# Fitting a helical minibinder to the strands of a UPF0235 protein

An exposed sheet poses a mixed chemical problem: nonpolar side chains lie beside charged groups and backbone atoms, and a binder must cover the former without leaving the latter short of partners. The target here is the bacterial UPF0235 protein UR30_C0007G0024, and the binder has 64 residues. All structures and binding outcomes below come from a prediction model, and none is measured experimentally.

Target sequence: MLEKLKNHLASNSPTYLRVKVIPKSTKTEIVEILDDETIKIRLNAAPEKGKANIELIAYLSKTFKIPKNNITIISGHATPLKLIKII

Starting binder: MSEEELRAYAEEFVRNNPKKADDIRNMIRQGTSADTVAYLFSKLGLTQEQKEALYRIFAEILSQ

Here is the predicted structure of the unmutated complex.
Amino acid sequence: MLEKLKNHLASNSPTYLRVKVIPKSTKTEIVEILDDETIKIRLNAAPEKGKANIELIAYLSKTFKIPKNNITIISGHATPLKLIKII
Amino acid sequence: MSEEELRAYAEEFVRNNPKKADDIRNMIRQGTSADTVAYLFSKLGLTQEQKEALYRIFAEILSQ
Repeated sequence: MLEKLKNHLASNSPTYLRVKVIPKSTKTEIVEILDDETIKIRLNAAPEKGKANIELIAYLSKTFKIPKNNITIISGHATPLKLIKII
Repeated sequence: MSEEELRAYAEEFVRNNPKKADDIRNMIRQGTSADTVAYLFSKLGLTQEQKEALYRIFAEILSQ
């Protein structure tokens, strides 16, 4: 699951990820990757959109060892469904 | 939106949003689906047919 995503990130720059976030969770982690390649991520963050977005970027940065400045939410800042650009 | 209206929208979008236009160009080059590109246009409430038409229009406008 995670290895395929890591390989995709390594093979493409920029990379575009479809992410669905689930806030108010006890742990921040990837829950599953759906058949349409949407990545479901639970977040240990308050539901306020700014707080969840900060947690999401930090999690992606740490998990894939990518600087936070290289991770941009290009759509869905205020919605659970987000399009993420990684350079 | 008619296909003519989608084309006018796309041309104006590219003119006014060069960074996002680059993102769309990159996504199309990488084989990204019309559904994924449509995330950038969720406010328009496009039908599936309109999403596919807009994708084809962007592919035409942004070809190199």

Helix 2 of the binder lies across target Tyr16, while helix 3 meets target Arg18 and Ser75. Both reach the nonpolar target residues Ile74 and Leu83. Each trial makes substitutions in the current lead, the best binder so far, and is judged against it.

## The two helices over the target strands

Trial 1 makes p.Met27Ala/p.Asp35Glu. Met27 in helix 2 rests against target Tyr16 and Leu83, and Asp35 in helix 3 grazes target Arg18. Predicted binding is weaker, and the variant cannot be placed reliably. Alanine probably leaves nonpolar surface uncovered, although either substitution could be responsible.

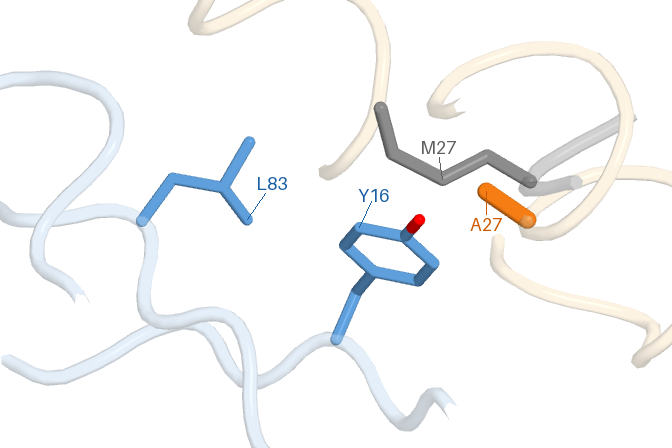
The p.Met27Ala substitution, with the old side chain in gray, the new one in orange, and target Tyr16 and Leu83 in blue. Only one of the repeated predictions is pictured each time, with dashes for its possible hydrogen bonds; the discussion ignores those that don't recur across predictions.

Trial 2 tests p.Asp23Val in helix 2. The aspartate hydrogen-bonds to target Tyr16, touches target Ile74 and forms a salt bridge with target Lys85. Predicted affinity falls sharply, with no dependable bound arrangement. Valine can supply neither polar interaction, which likely explains the loss.

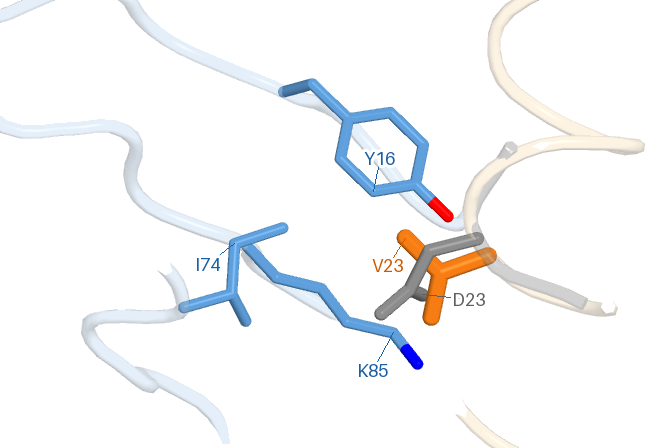
The p.Asp23Val variant laid onto the earlier design's pose, beside target Tyr16, Ile74 and Lys85.

Trial 3, p.Met27Gln/p.Thr36Val, replaces the methionine over target Tyr16 and Leu83 and the helix 3 threonine that hydrogen-bonds to target Arg18. The pair is computed to be highly unfavorable, and its placement is uncertain. An amide on a nonpolar patch and a missing hydroxyl are both plausible costs.

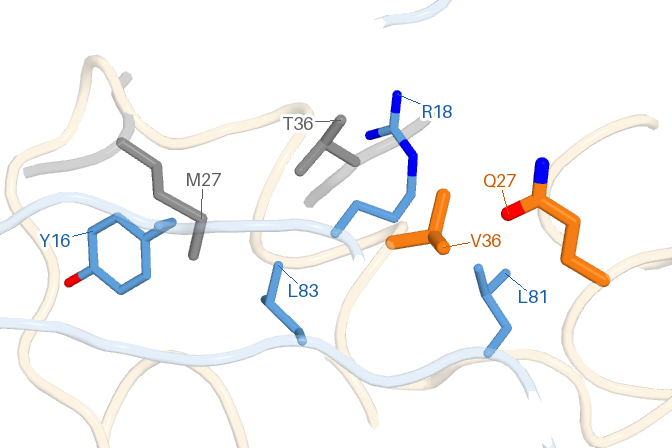
The p.Met27Gln/p.Thr36Val pair with target Tyr16, Arg18, Leu81 and Leu83.

Trial 4 makes p.Lys20Arg/p.Met27Phe, both in helix 2. Lys20 only brushes target Ile74, whereas Met27 covers target Tyr16 and Leu83. Predicted binding is much weaker, and no trustworthy complex emerges. A rigid ring may fit less well than flexible methionine, but the arginine's effect cannot be separated out.

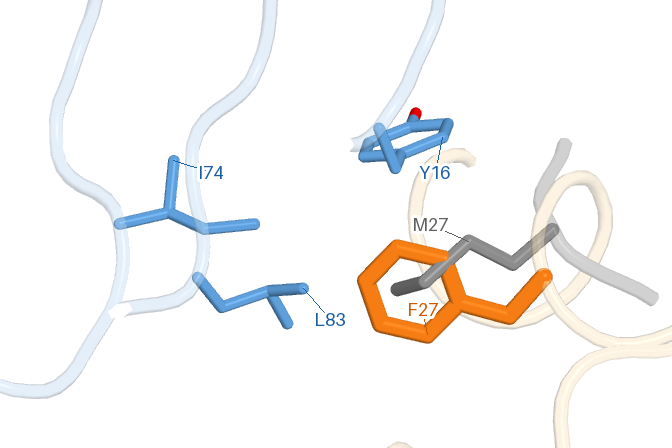
The p.Met27Phe substitution near target Tyr16, Ile74 and Leu83.

In trial 5, p.Asp23Val/p.Leu40Ile removes the partner of target Tyr16 and Lys85 and reshapes a helix 3 leucine lying against target Ile74 and Leu83. Predicted affinity falls steeply, leaving the contacts unresolved. The valine was damaging alone, so little can be inferred about isoleucine. The starting binder remains the current lead.

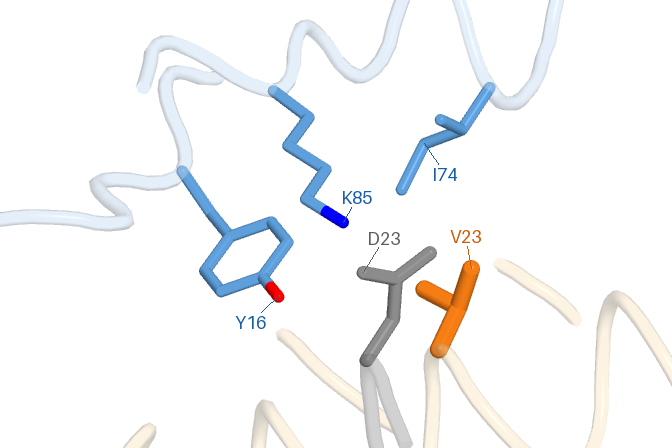
The p.Asp23Val substitution with target Tyr16, Ile74 and Lys85.

## Helix 3 beside target Ser75 and Leu81

Trial 6 introduces p.Lys20Leu/p.Ser42Gln. Lys20 has a glancing contact with target Ile74, and Ser42 in helix 3 has no consistent partner. Predicted binding is stronger, and both substitutions enter the current lead. Leu20 remains peripheral, while Gln42 hydrogen-bonds to the backbone of target Leu81; binder Tyr39 loses its hydrogen bond to target Arg18. Glutamine's longer reach is a plausible explanation, though neither change is tested alone.

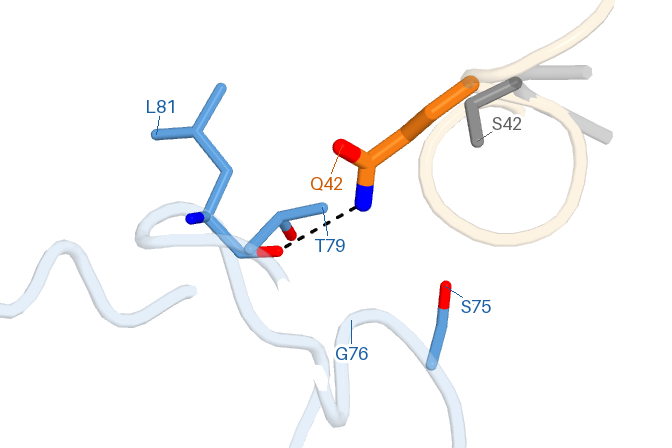
The p.Ser42Gln substitution beside target Ser75, Gly76, Thr79 and Leu81.

Trial 7 applies p.Leu40Tyr to a leucine now nestled against target Ile74, Ser75 and Leu83. The change is computed to be strongly unfavorable, and the model cannot settle on a binding position. The larger, hydroxyl-bearing ring probably does not fit the space that leucine occupies.

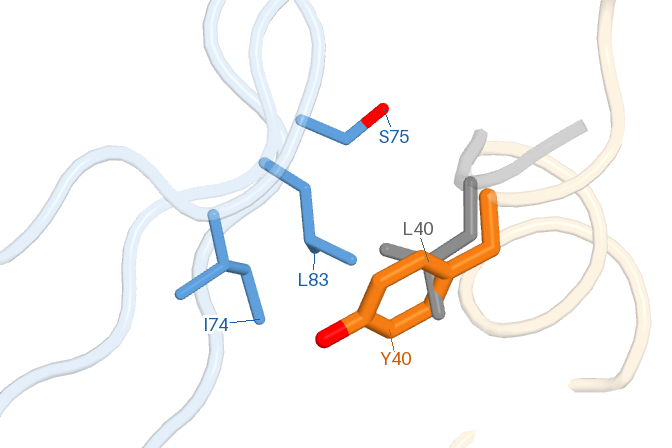
The p.Leu40Tyr substitution with target Ile74, Ser75 and Leu83.

Trial 8 makes p.Tyr39Ile next door. The tyrosine contacts target Arg18, Leu81, Lys82 and Leu83, and its backbone hydrogen-bonds to target Ser75. Predicted affinity rises, so Ile39 is carried forward. It keeps the backbone bond and all of those neighbors except Lys82. A compact aliphatic group may cover this surface adequately without the need to accommodate a phenol.

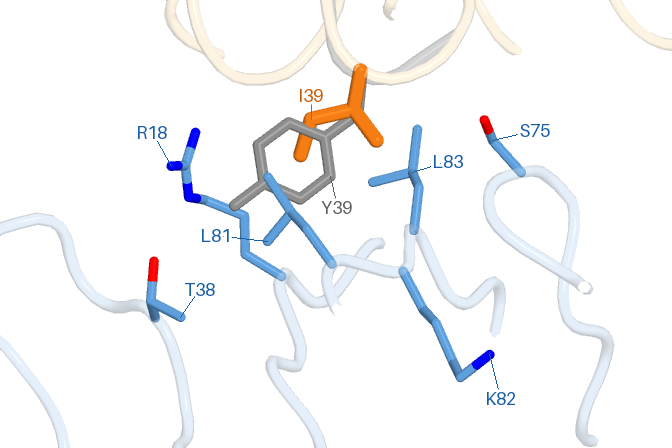
The p.Tyr39Ile substitution among target Arg18, Ser75, Leu81, Lys82 and Leu83.

## Helix 2 at target Tyr16

Trial 9 makes p.Asp23Val in the updated lead, where the aspartate still engages target Tyr16, Ile74 and Lys85. Predicted binding is again far weaker, with no reliable structure for the complex. The substitutions accepted elsewhere apparently cannot compensate for losing this carboxylate.

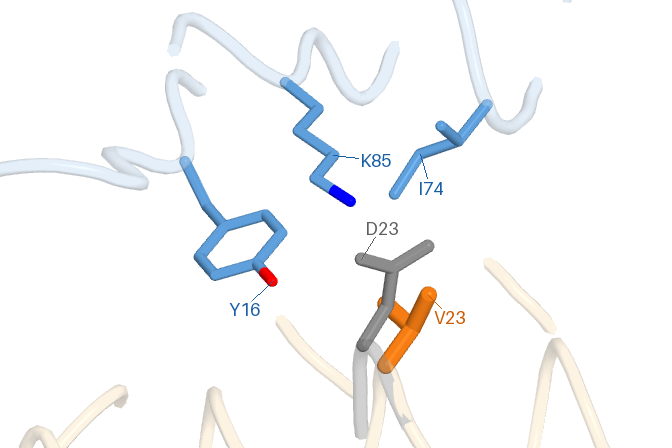
The p.Asp23Val substitution beside target Tyr16, Ile74 and Lys85.

Trial 10 tests p.Asn26Trp. The asparagine touches target Pro14 and Tyr16 and hydrogen-bonds to the latter. Predicted affinity is essentially unchanged, and the current lead keeps Asn26. Tryptophan contacts the same residues without the hydrogen bond, so its broader surface may offset the lost polar interaction.

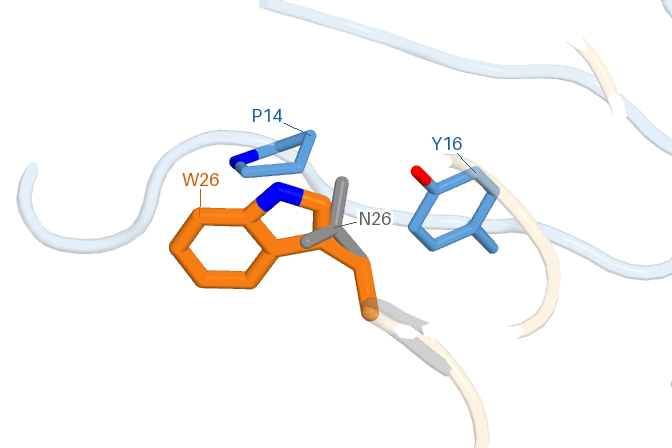
The p.Asn26Trp substitution with target Pro14 and Tyr16.

## The flank around target Arg18 and Asp36

In trial 11, p.Thr36Phe replaces the threonine that leans on and hydrogen-bonds to target Arg18. Predicted affinity falls a long way. Phenylalanine spreads over target Tyr16, Leu17, Arg18 and Glu37, the backbone of binder Asp35 bonds to target Arg18, and binder Ile39 reaches target Lys82. These added contacts do not explain the result, though a bulky ring might shield charged groups from water without offering them a polar partner.

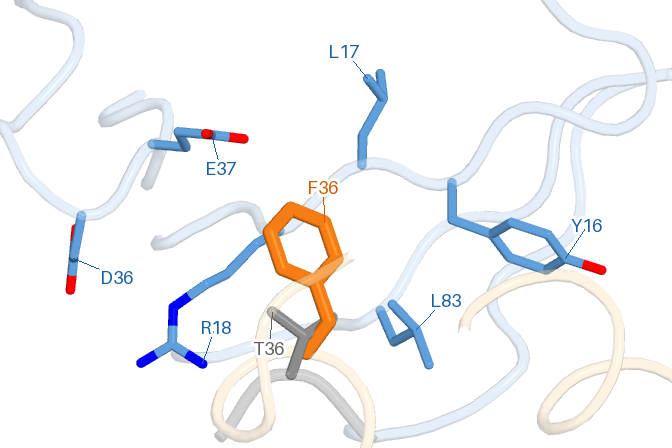
The p.Thr36Phe substitution among target Tyr16, Leu17, Arg18 and Glu37.

Trial 12 makes p.Ser33Arg in the loop before helix 3, where serine just skims target Arg18. The substitution is computed to be favorable and joins the current lead. Arg33 lies against target Asp36. Binder Asp35 gains a backbone hydrogen bond to target Arg18 but approaches the like-charged target Asp36, and binder Thr36 loses its hydrogen bond to target Arg18. A positive charge probably suits this acidic neighborhood, although Arg33 forms no salt bridge here.

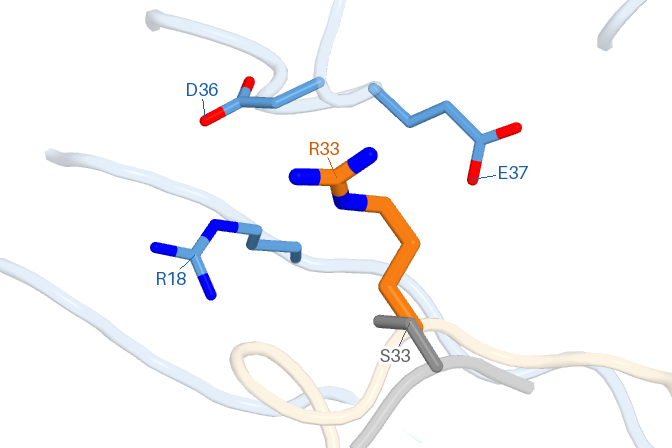
The p.Ser33Arg substitution near target Arg18, Asp36 and Glu37.

## Along the face of helix 3

Trial 13 tests p.Leu40Asn, with leucine now touching target Ser75 and Leu83. Predicted binding is weaker. Asparagine hydrogen-bonds to target Ser75, but the backbone of binder Ile39 loses its bond to that serine, and position 40 no longer covers target Leu83. The variant seems to exchange one hydrogen bond for another while giving up nonpolar contact.

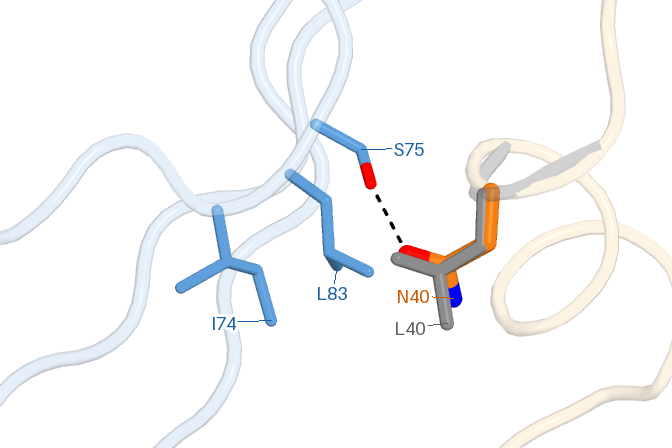
The p.Leu40Asn substitution with target Ile74, Ser75 and Leu83.

Trial 14 makes p.Thr36Val alone, at a threonine that now rests on target Arg18 without a hydrogen bond. Predicted affinity falls markedly. Valine only grazes target Arg18 and Leu83. Binder Arg33 gains a salt bridge with target Glu37 and a hydrogen bond to the backbone of target Asp36, but also nears the positive target Arg18. Since valine and threonine are similar in shape, polarity may matter here, though the contacts do not fully explain so large a loss.

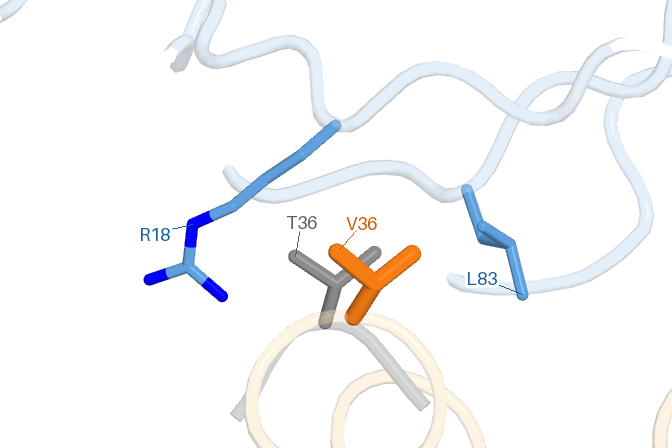
The p.Thr36Val substitution beside target Arg18 and Leu83.

Trial 15 introduces p.Arg33Asn/p.Gln42Asn. Arg33 touches target Asp36, while Gln42 hydrogen-bonds to target Thr79 and the backbone of target Leu81. The pair is computed to be very unfavorable. Neither asparagine holds a lasting contact, and binder Ile39 leaves target Lys82, although binder Thr36 regains its bond to target Arg18. Both replacements may be too short, but their shares of the loss are unknown.

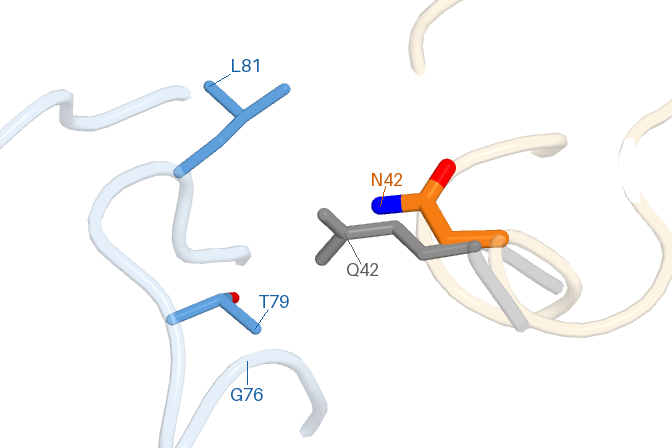
The p.Gln42Asn substitution near target Gly76, Thr79 and Leu81.

Trial 16 applies p.Ile39Lys to the isoleucine seated among target Arg18, Leu81, Lys82 and Leu83. Predicted binding is much weaker. Lys39 keeps the backbone bond to target Ser75 and hydrogen-bonds to the backbone of target Leu81, but loses target Arg18, Lys82 and Leu83. Binder Leu40 also parts from target Ser75, and binder Gln42 loses its bond to target Thr79. A positive charge likely suits poorly a nonpolar patch bordered by basic residues.

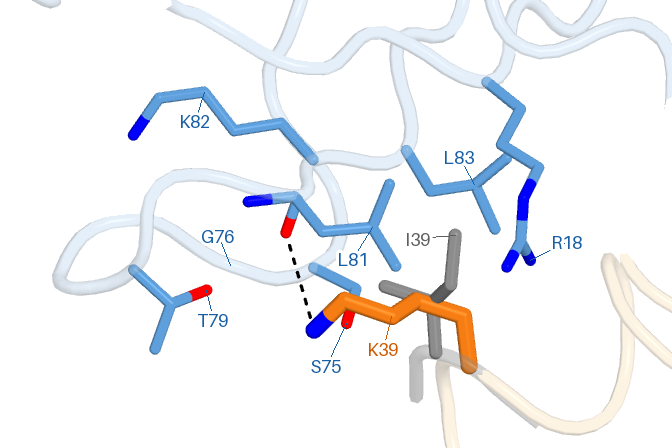
The p.Ile39Lys substitution among target Arg18, Ser75, Thr79, Leu81, Lys82 and Leu83.

## The interface as a whole

The best design is that of trial 12, carrying p.Lys20Leu/p.Ser33Arg/p.Tyr39Ile/p.Ser42Gln. Its predicted binding is far stronger than that of the starting binder, and its interface is modelled with confidence.

Final binder: MSEEELRAYAEEFVRNNPKLADDIRNMIRQGTRADTVAILFQKLGLTQEQKEALYRIFAEILSQ

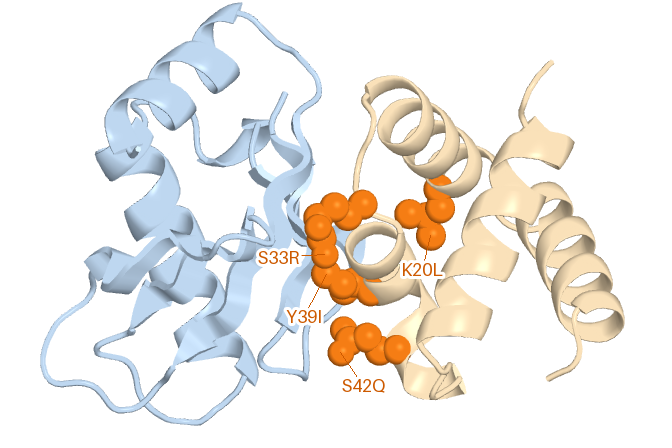
The final complex, with the target pale blue, the binder pale orange and the side chains that differ from the start as orange spheres.

On binder helix 2, the predictions favor aspartate at position 23, paired with target Tyr16 and Lys85. Methionine is the best-supported choice at 27, although every replacement came with a second substitution. Position 26 accepts either asparagine or tryptophan.

On binder helix 3, they favor medium-sized aliphatic residues, Ile39 and Leu40, over target Leu83, with polar groups on either side: threonine at 36 beside target Arg18, and probably glutamine at 42 to reach target Thr79 and Leu81. In the preceding loop, arginine at 33 suits the region around target Asp36. The predictions disfavor valine at binder position 23, valine or phenylalanine at 36, lysine at 39, and tyrosine or asparagine at 40. On this surface, matching size and polarity to each site appears to matter more than adding contacts.